Heavy and light chain substitutions in an antibody Fv against Q0ATU2

The target is the protein with UniProt accession Q0ATU2, or a domain of it: MLDKKARIRTSREYRNVFEKGKRLSGRFLIIYYVENALDNNRFGFITNKKIGMAVIRNRIKRQLRAIVREYQGQVKNKHDIVLVARAGIGKSSFEGMEKDYIAIMKKAGLFARNANKID

The starting binder is an antibody Fv: VH: EVQLVESGGGLVQPGGSLRLSCAASGFTVSSNEMNWVRQAPGKGLEWVSIIHRRGSTDYADWAKGRFTISRDNSKNTLYLQMNSLRAEDTAVYYCAREGSPTWYYFDYWGQGTLVTVSS VL: AYDMTQSPSTLSASVGDRVTITCQASQSIDSWLAWYQQKPGKAPKLLIHDASSLESGVPSRFKGSGSGTEFTLTISSLQPDDFATYYCQQSDEYSGTTYTFGGGTKVEIK

Modelled complex:
């Protein structure tokens, strides 16, 4: 589970990322990201009702948080990053979500150096 | 530099078993998404199975229950155990690595090993 | 898994010709399609991923296009080295764990 200070919590914080951030689409995910004025990264997660019932949406959020936690040490600091689940994500596997996250984060240039765990 | 070498093909009777090997060099099998793809003589390509870098596996529907993908990390080698072989399993079998970080596409292939199933 | 219909199955052409190969998916696969080239007795070689992204070292005369259900591979000026069989391949857009190839298009010398 991500530390409390590593979470985007308020509507204002989310809106800032959506309004000022860059956007990249993957197969299952869209990320929005912007530099912040902190010494750390913050992550937000959005799953809407189109994805499925609450049980499915909660599973997806848990899996995405687990993926982000595993790679968080490899992410360049001082970024607010919002992961938005795409409509088809409910049929994906943990491996599919993980592959998509790695690909989109590398494409965004958000991984610091040659990260040891994504090879 | 990257090299994949299949072996273990040959002639086998219907109902028999065969184990294919794919020796990898220039990269680590356990850090990659590794696949088997087959091609019947004069026919097209057909995906068989994947072992993900985390060790989970998936199969084409027709292969489930008869074929098992595995790896030996100490030997940097991918395997395909094929049981209950049928004439329609006659093909050249390739091992293939998925490209990173784009994933989902096969950037390196071995030369293939021929499996012939005939009575 | 999705069906991939590739056409034509065989195509005769001369050096210098513009060649177009079509791949059709039974359902939308967005842009998640690859193209491979295979010469007799050899393994396939990846040409294009994500419908239009050319692999390193692949000549610029190869161009991939399309999205959704219809995709094309175009060779703008056919060269002797391009006589081969071409395959499209999709990845399962939802799981990322199953793959389907088209039936192939053999490009022959006229």
């Amino acid at each position: 589970m991500l530390d409390k200070k590593a979470r985007i919590r308020t509507s204002r914080e989310y809106r800032n990322v959506f309004e000022k951030g860059k956007r990249l689409s993957g197969r299952f995910l869209i990320i929005y990201y912007v530099e912040n004025a902190l010494d750390n990264n913050r992550f937000g997660f959005i799953t809407n009702k189109k994805i499925g019932m609450a049980v499915i949406r909660n599973r997806i959020k848990r899996q995405l948080r687990a993926i982000v936690r595993e790679y968080q040490g490899q992410v360049k600091n001082k970024h607010d990053i919002v992961l938005v689940a795409r409509a088809g994500i409910g049929k994906s596997s943990f491996e599919g979500m993980e592959k998509d996250y790695i690909a989109i984060m590398k494409k965004a240039g958000l991984f610091a150096r040659n990260a040891n765990k994504i090879d | 530099e990257v090299q994949l070498v299949e072996s273990g093909g040959g002639l086998v009777q219907p109902g028999g078993s065969l184990r294919l090997s794919c020796a990898a060099s220039g990269f680590t099998v356990s850090s990659n998404e590794m696949n088997w793809v087959r091609q019947a003589p004069g026919k097209g390509l057909e995906w068989v199975s994947i072992i993900h870098r985390r060790g989970s596996t998936d199969y084409a529907d027709w292969a489930k229950g008869r074929f098992t993908i595995s790896r030996d990390n100490s030997k940097n080698t991918l395997y395909l155990q094929m049981n209950s072989l049928r004439a329609e399993d006659t093909a050249v079998y390739y091992c293939a690595r998925e490209g990173s970080p784009t994933w989902y596409y096969f950037d390196y292939w071995g030369q293939g090993t021929l499996v012939t199933v005939s009575s | 898994a999705y069906d991939m219909t590739q056409s034509p199955s065989t195509l005769s052409a001369s050096v210098g010709d513009r060649v177009t190969i079509t791949c059709q998916a039974s359902q939308s696969i967005d842009s998640w399609l690859a193209w491979y080239q295979q010469k007799p007795g050899k393994a396939p070689k990846l040409l294009i991923h994500d419908a239009s992204s050319l692999e390193s070292g692949v000549p610029s005369r190869f161009k991939g296009s399309g999205s959704g259900t219809e995709f094309t591979l175009t060779i703008s000026s056919l060269q002797p080295d391009d006589f081969a069989t071409y395959y499209c391949q999709q990845s399962d857009e939802y799981s990322g764990t199953t793959y389907t190839f088209g039936g192939g298009t053999k490009v022959e010398i006229k």

The site combines a charged helical stretch of the target, including E95, E98, K99 and K107, with neighbouring loops that carry R27 and R86. In the starting design, heavy E33 and heavy E98 form salt bridges with K99, while heavy Y104 and light W32 lie against R27. Binder residues are always marked heavy or light, and unmarked residues belong to the target. Numbering runs sequentially along each chain and follows no antibody scheme. All structures and binding outcomes here are computational estimates, and none has been measured.

Each candidate is compared with the baseline, the best design so far. The first, light D50Q, leaves predicted binding about the same. The CDR-L2 aspartate only grazes R27, and the glutamine finds no steady partner. Elsewhere, some polar contacts disappear and some packing is added, which may balance out. The starting design remains the baseline.

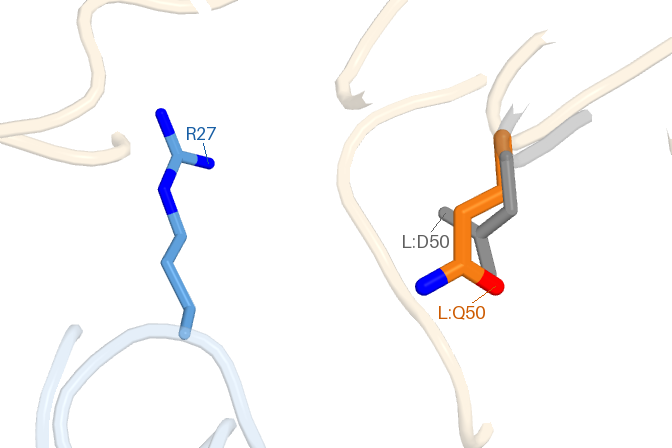
Light D50Q is shown near target R27, with the old side chain gray, the new one orange and target residues blue. These views use one predicted model apiece and draw its polar contacts as dashes; the description keeps to bonds found in a majority of the models.

With heavy H52Y/light T98A, the modelled interaction gets much stronger. The histidine in CDR-H2 rests on E95 alone, whereas the tyrosine covers E95, G96 and K99. In CDR-L3, the threonine has no stable contact and the alanine just brushes R27. The pose shifts: heavy R53 and heavy R54 gain backbone hydrogen bonds to E95 and let go of Y71 and E70, respectively. A larger ring plausibly fits the helix better, but neither substitution is tested alone, so the credit cannot be divided. Both enter the baseline.

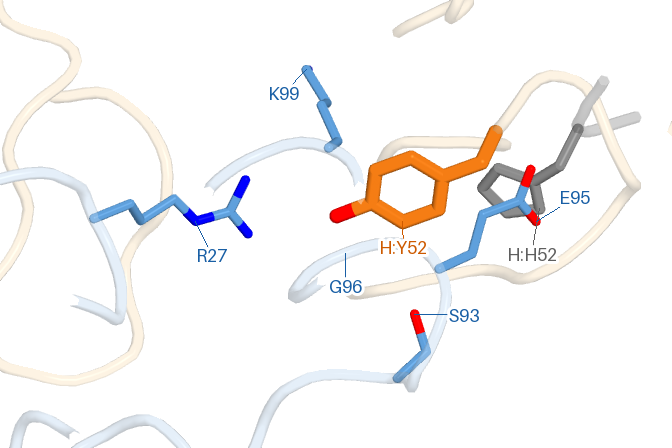
Heavy H52Y is shown with target R27, S93, E95, G96 and K99.

The candidate carrying light S91L is a poorer predicted binder. The CDR-L3 serine scarcely reaches R27, while leucine sits against both G26 and R27. However, light W32 loses its hydrogen bond to the S25 backbone, and heavy Y104 leaves A103. The branched side chain may fill this space at its neighbours' expense, despite new polar contacts elsewhere. The baseline keeps serine.

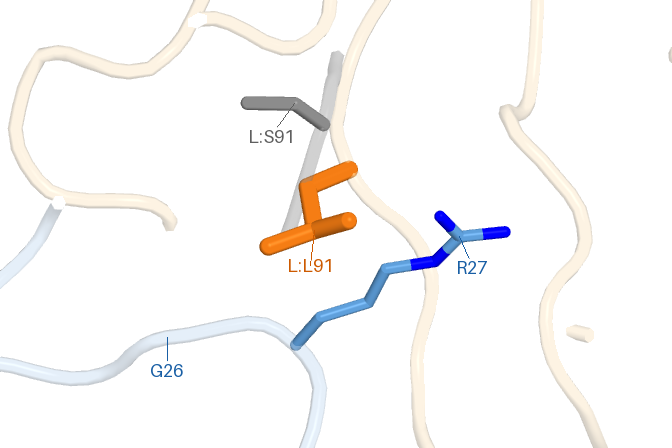
Light S91L is shown beside target G26 and R27.

Light W32D is expected to hurt binding severely and is not kept. In the baseline, this CDR-L1 tryptophan hydrogen-bonds to the S25 backbone and lies across A103, I104 and K107, linking a strand to the helix. With aspartate, no reliable pose emerges. A short carboxylate probably cannot replace either the broad ring surface or its hydrogen bond donor, even with a lysine nearby.

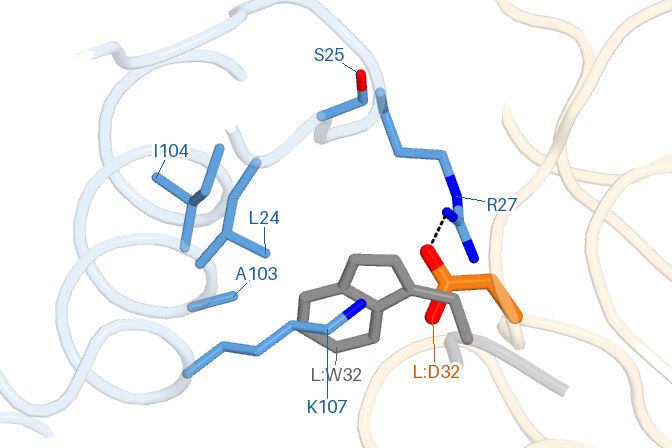
Light W32D is shown with target L24, S25, R27, A103, I104 and K107.

Substituting light S91D makes little difference to predicted binding. Like serine, aspartate only skims R27, so the opposite charges yield no salt bridge. Contacts appear elsewhere, including a hydrogen bond from light Q27 to R86, but bring no clear benefit, and the baseline stands.

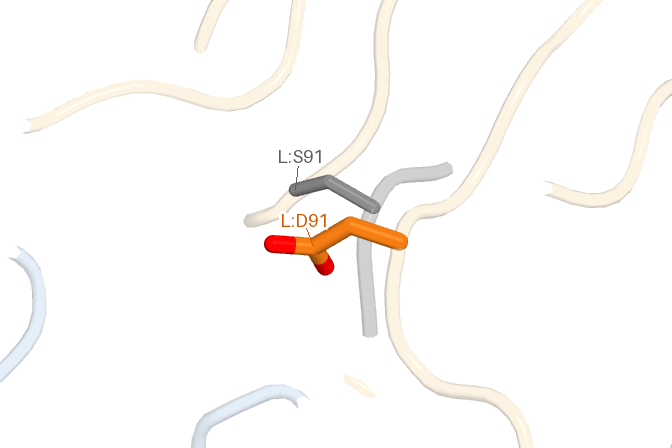
Light S91D is shown with no target residue close enough to draw.

Light S91F gives a far better predicted binder and becomes the baseline. Phenylalanine replaces the serine's glancing contact with packing against G26 and R27. Next to it, light D92 gains a backbone hydrogen bond to R27, and light E93 bonds to the A87 backbone, although heavy D61 loses a salt bridge with target K91. Leucine touches the same residues and fares poorly, so shape seems to matter. Glycine leaves its backbone exposed, and a flat ring may settle there more easily than a branched chain.

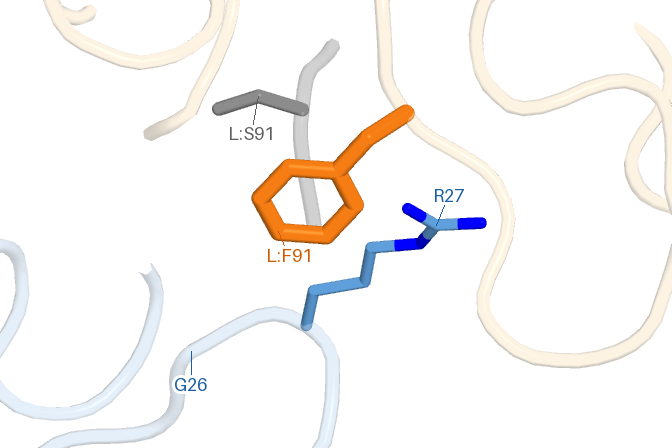
Light S91F is shown beside target G26 and R27.

Under light F91K, the modelled interaction gets much weaker. The ring's packing on G26 and R27 gives way to a complex that cannot be placed with confidence. Lysine lacks a flat face and would bring positive charge toward R27, and either could explain the result. Phenylalanine stays.

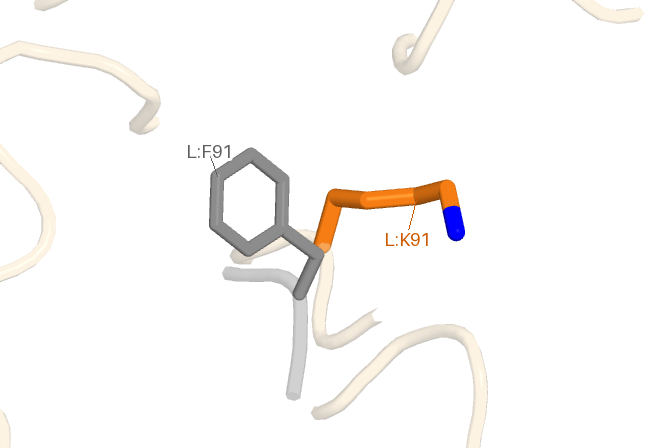
Light F91K is shown with the old binder laid onto the new pose and no target residue close enough to draw.

Heavy D58K, in CDR-H2, is a far poorer predicted binder than the baseline and is set aside. Neither aspartate nor lysine holds a steady contact with the target, yet the binder adopts a different pose. Direct contacts do not explain this, though reversing a charge near a basic surface could act at a distance.

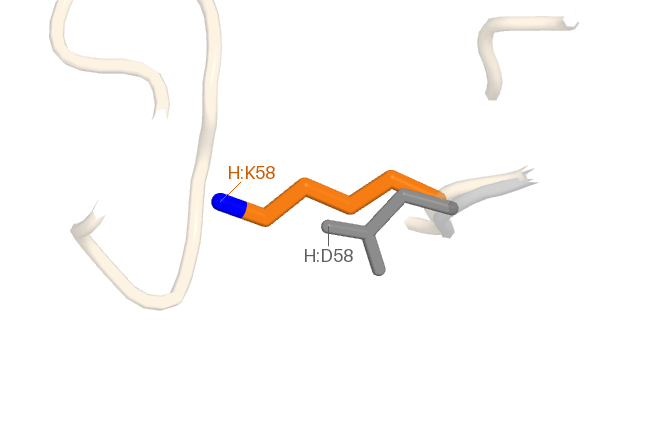
Heavy D58K is shown with the old binder overlaid on the new pose and no target residue within drawing range.

Heavy D58R is expected to hurt binding greatly as well. Where aspartate has no fixed partner, arginine lightly touches S93, and the pose again differs. Similar results from lysine and arginine suggest that positive charge is the problem. The baseline is unchanged.

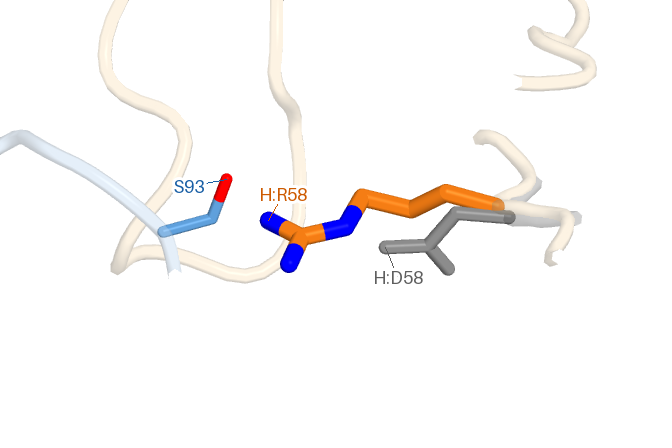
Heavy D58R is shown near target S93, with the old binder laid onto the new pose.

With heavy E98Q, predicted binding weakens sharply. The CDR-H3 glutamate forms a salt bridge with K99, and the glutamine candidate has no dependable pose. Because the two side chains are nearly the same size, the missing negative charge is the likely cause. Glutamate is retained.

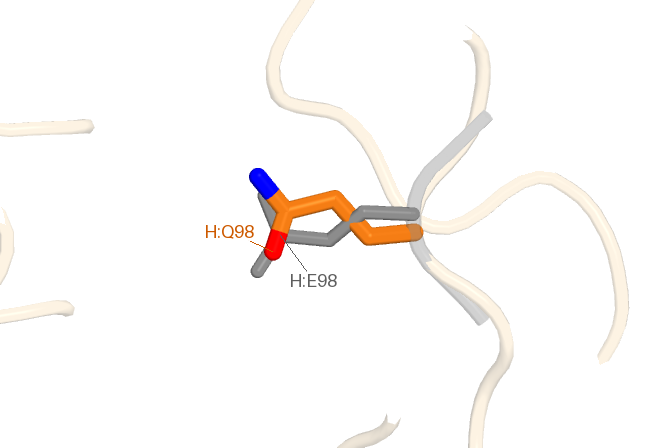
Heavy E98Q is shown with the old binder overlaid on the new pose and no target residue near enough to draw.

Heavy D58E makes the modelled interaction stronger and joins the baseline. Aspartate has no lasting contact here, but glutamate forms a salt bridge with R27. Heavy Y52 also gains a hydrogen bond to R27, while light E93 loses its bond to the A87 backbone. One extra methylene apparently carries the same charge far enough to meet the arginine.

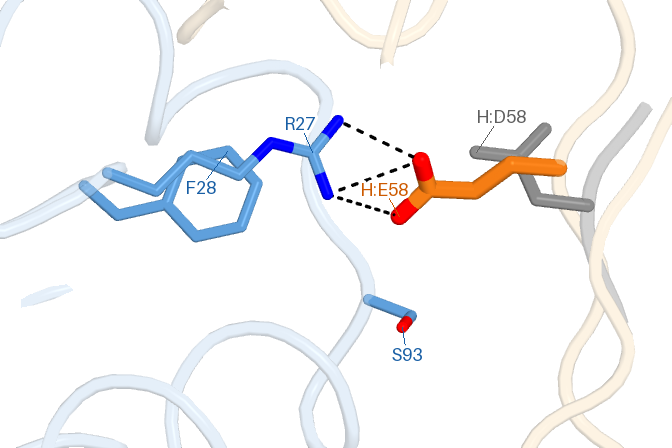
Heavy D58E is shown with target R27, F28 and S93.

Light E93L is expected neither to help nor to hurt appreciably. The CDR-L3 glutamate lies against R86 and G88 and forms a salt bridge with R86. Leucine keeps that packing and adds F28, but gives up the charge pair. Extra nonpolar contact, here and from heavy P101 and heavy Y104, may offset the loss. The baseline keeps glutamate.

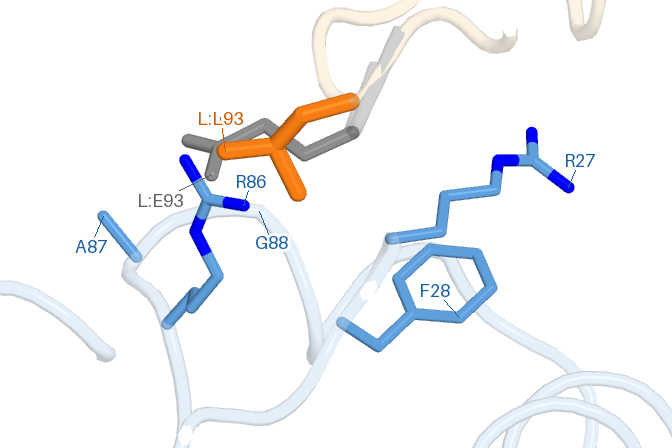
Light E93L is shown with target R27, F28, R86, A87 and G88.

Heavy E58F produces a poorer predicted binder and is dropped. The salt bridge with R27 dwindles to a marginal touch, and heavy Y52 loses its hydrogen bond to that arginine. Heavy R54 also trades its salt bridge with E95 for one with E70. This side of R27 seems to suit a carboxylate better than a ring.

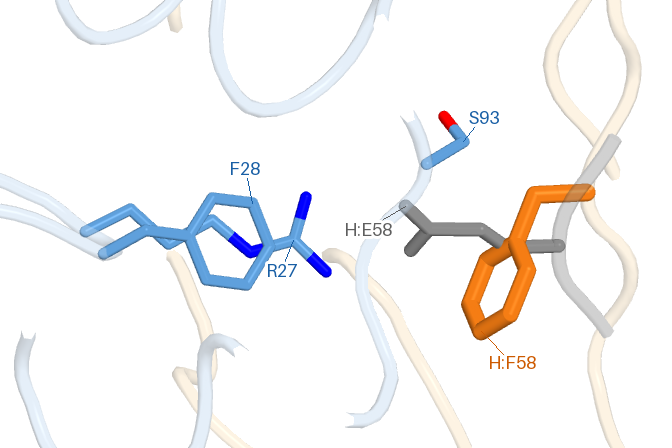
Heavy E58F is shown with target R27, F28 and S93.

When heavy Y104R is introduced, the modelled interaction becomes far weaker. The CDR-H3 tyrosine nestles against R27, K99 and D100 and hydrogen-bonds to D100, whereas arginine leaves the pose uncertain. Although arginine could in principle pair with D100, the flanking positive charges probably repel it, and the ring's packing is gone. Tyrosine stays.

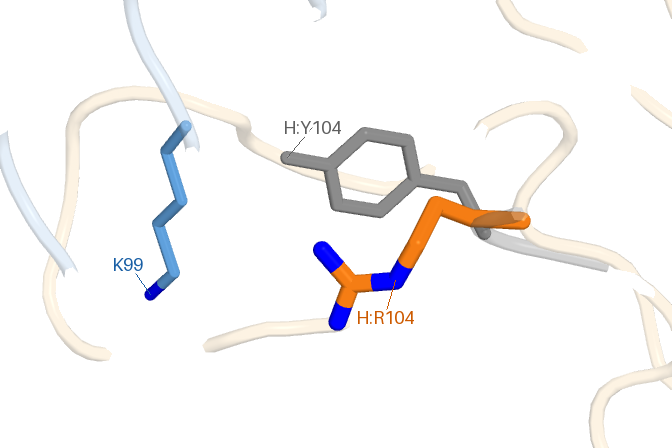
Heavy Y104R is shown near target K99, with the old binder laid onto the new pose.

The best design of the series carries heavy H52Y/D58E and light S91F/T98A. It is a far better predicted binder than the start, and its interface is modelled with confidence.

Its sequence is: VH: EVQLVESGGGLVQPGGSLRLSCAASGFTVSSNEMNWVRQAPGKGLEWVSIIYRRGSTEYADWAKGRFTISRDNSKNTLYLQMNSLRAEDTAVYYCAREGSPTWYYFDYWGQGTLVTVSS VL: AYDMTQSPSTLSASVGDRVTITCQASQSIDSWLAWYQQKPGKAPKLLIHDASSLESGVPSRFKGSGSGTEFTLTISSLQPDDFATYYCQQFDEYSGTAYTFGGGTKVEIK

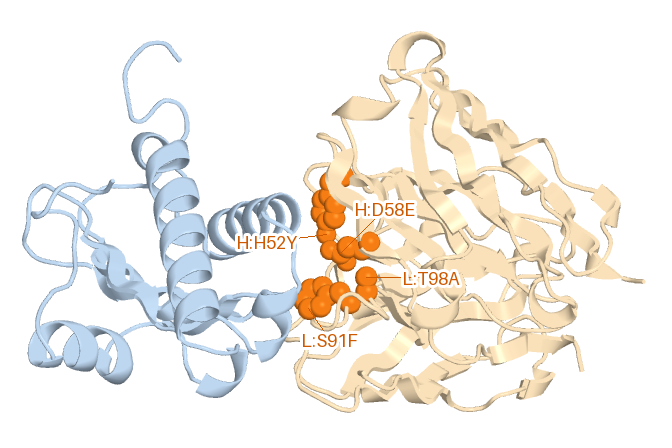
The whole final complex is shown with the target pale blue, the binder pale orange and the side chains that differ from the start as orange spheres.

Against this target, the predictions favor aromatic rings and well-placed acids around R27 and K99. The rings are light F91 against G26 and R27, light W32 between S25 and the helix, and heavy Y104 across R27, K99 and D100. Heavy Y52 also lies along the helix, though its benefit is seen only together with light A98. The acids are heavy E98, paired with K99, and heavy E58, long enough to reach R27. Light position 93 accepts either glutamate or leucine. Light position 50 tolerates glutamine in the starting design, but its aspartate pairs with K107 in the final one, so that freedom may not carry over.

The predictions disfavor positive charge at heavy 58, heavy 104 and light 91, as well as neutralizing heavy E98 or exchanging light W32 for a small acid. Nonpolar bulk alone is not enough: leucine at light 91 and phenylalanine at heavy 58 are both expected to hurt, where a flat ring and a long acid, respectively, are favored.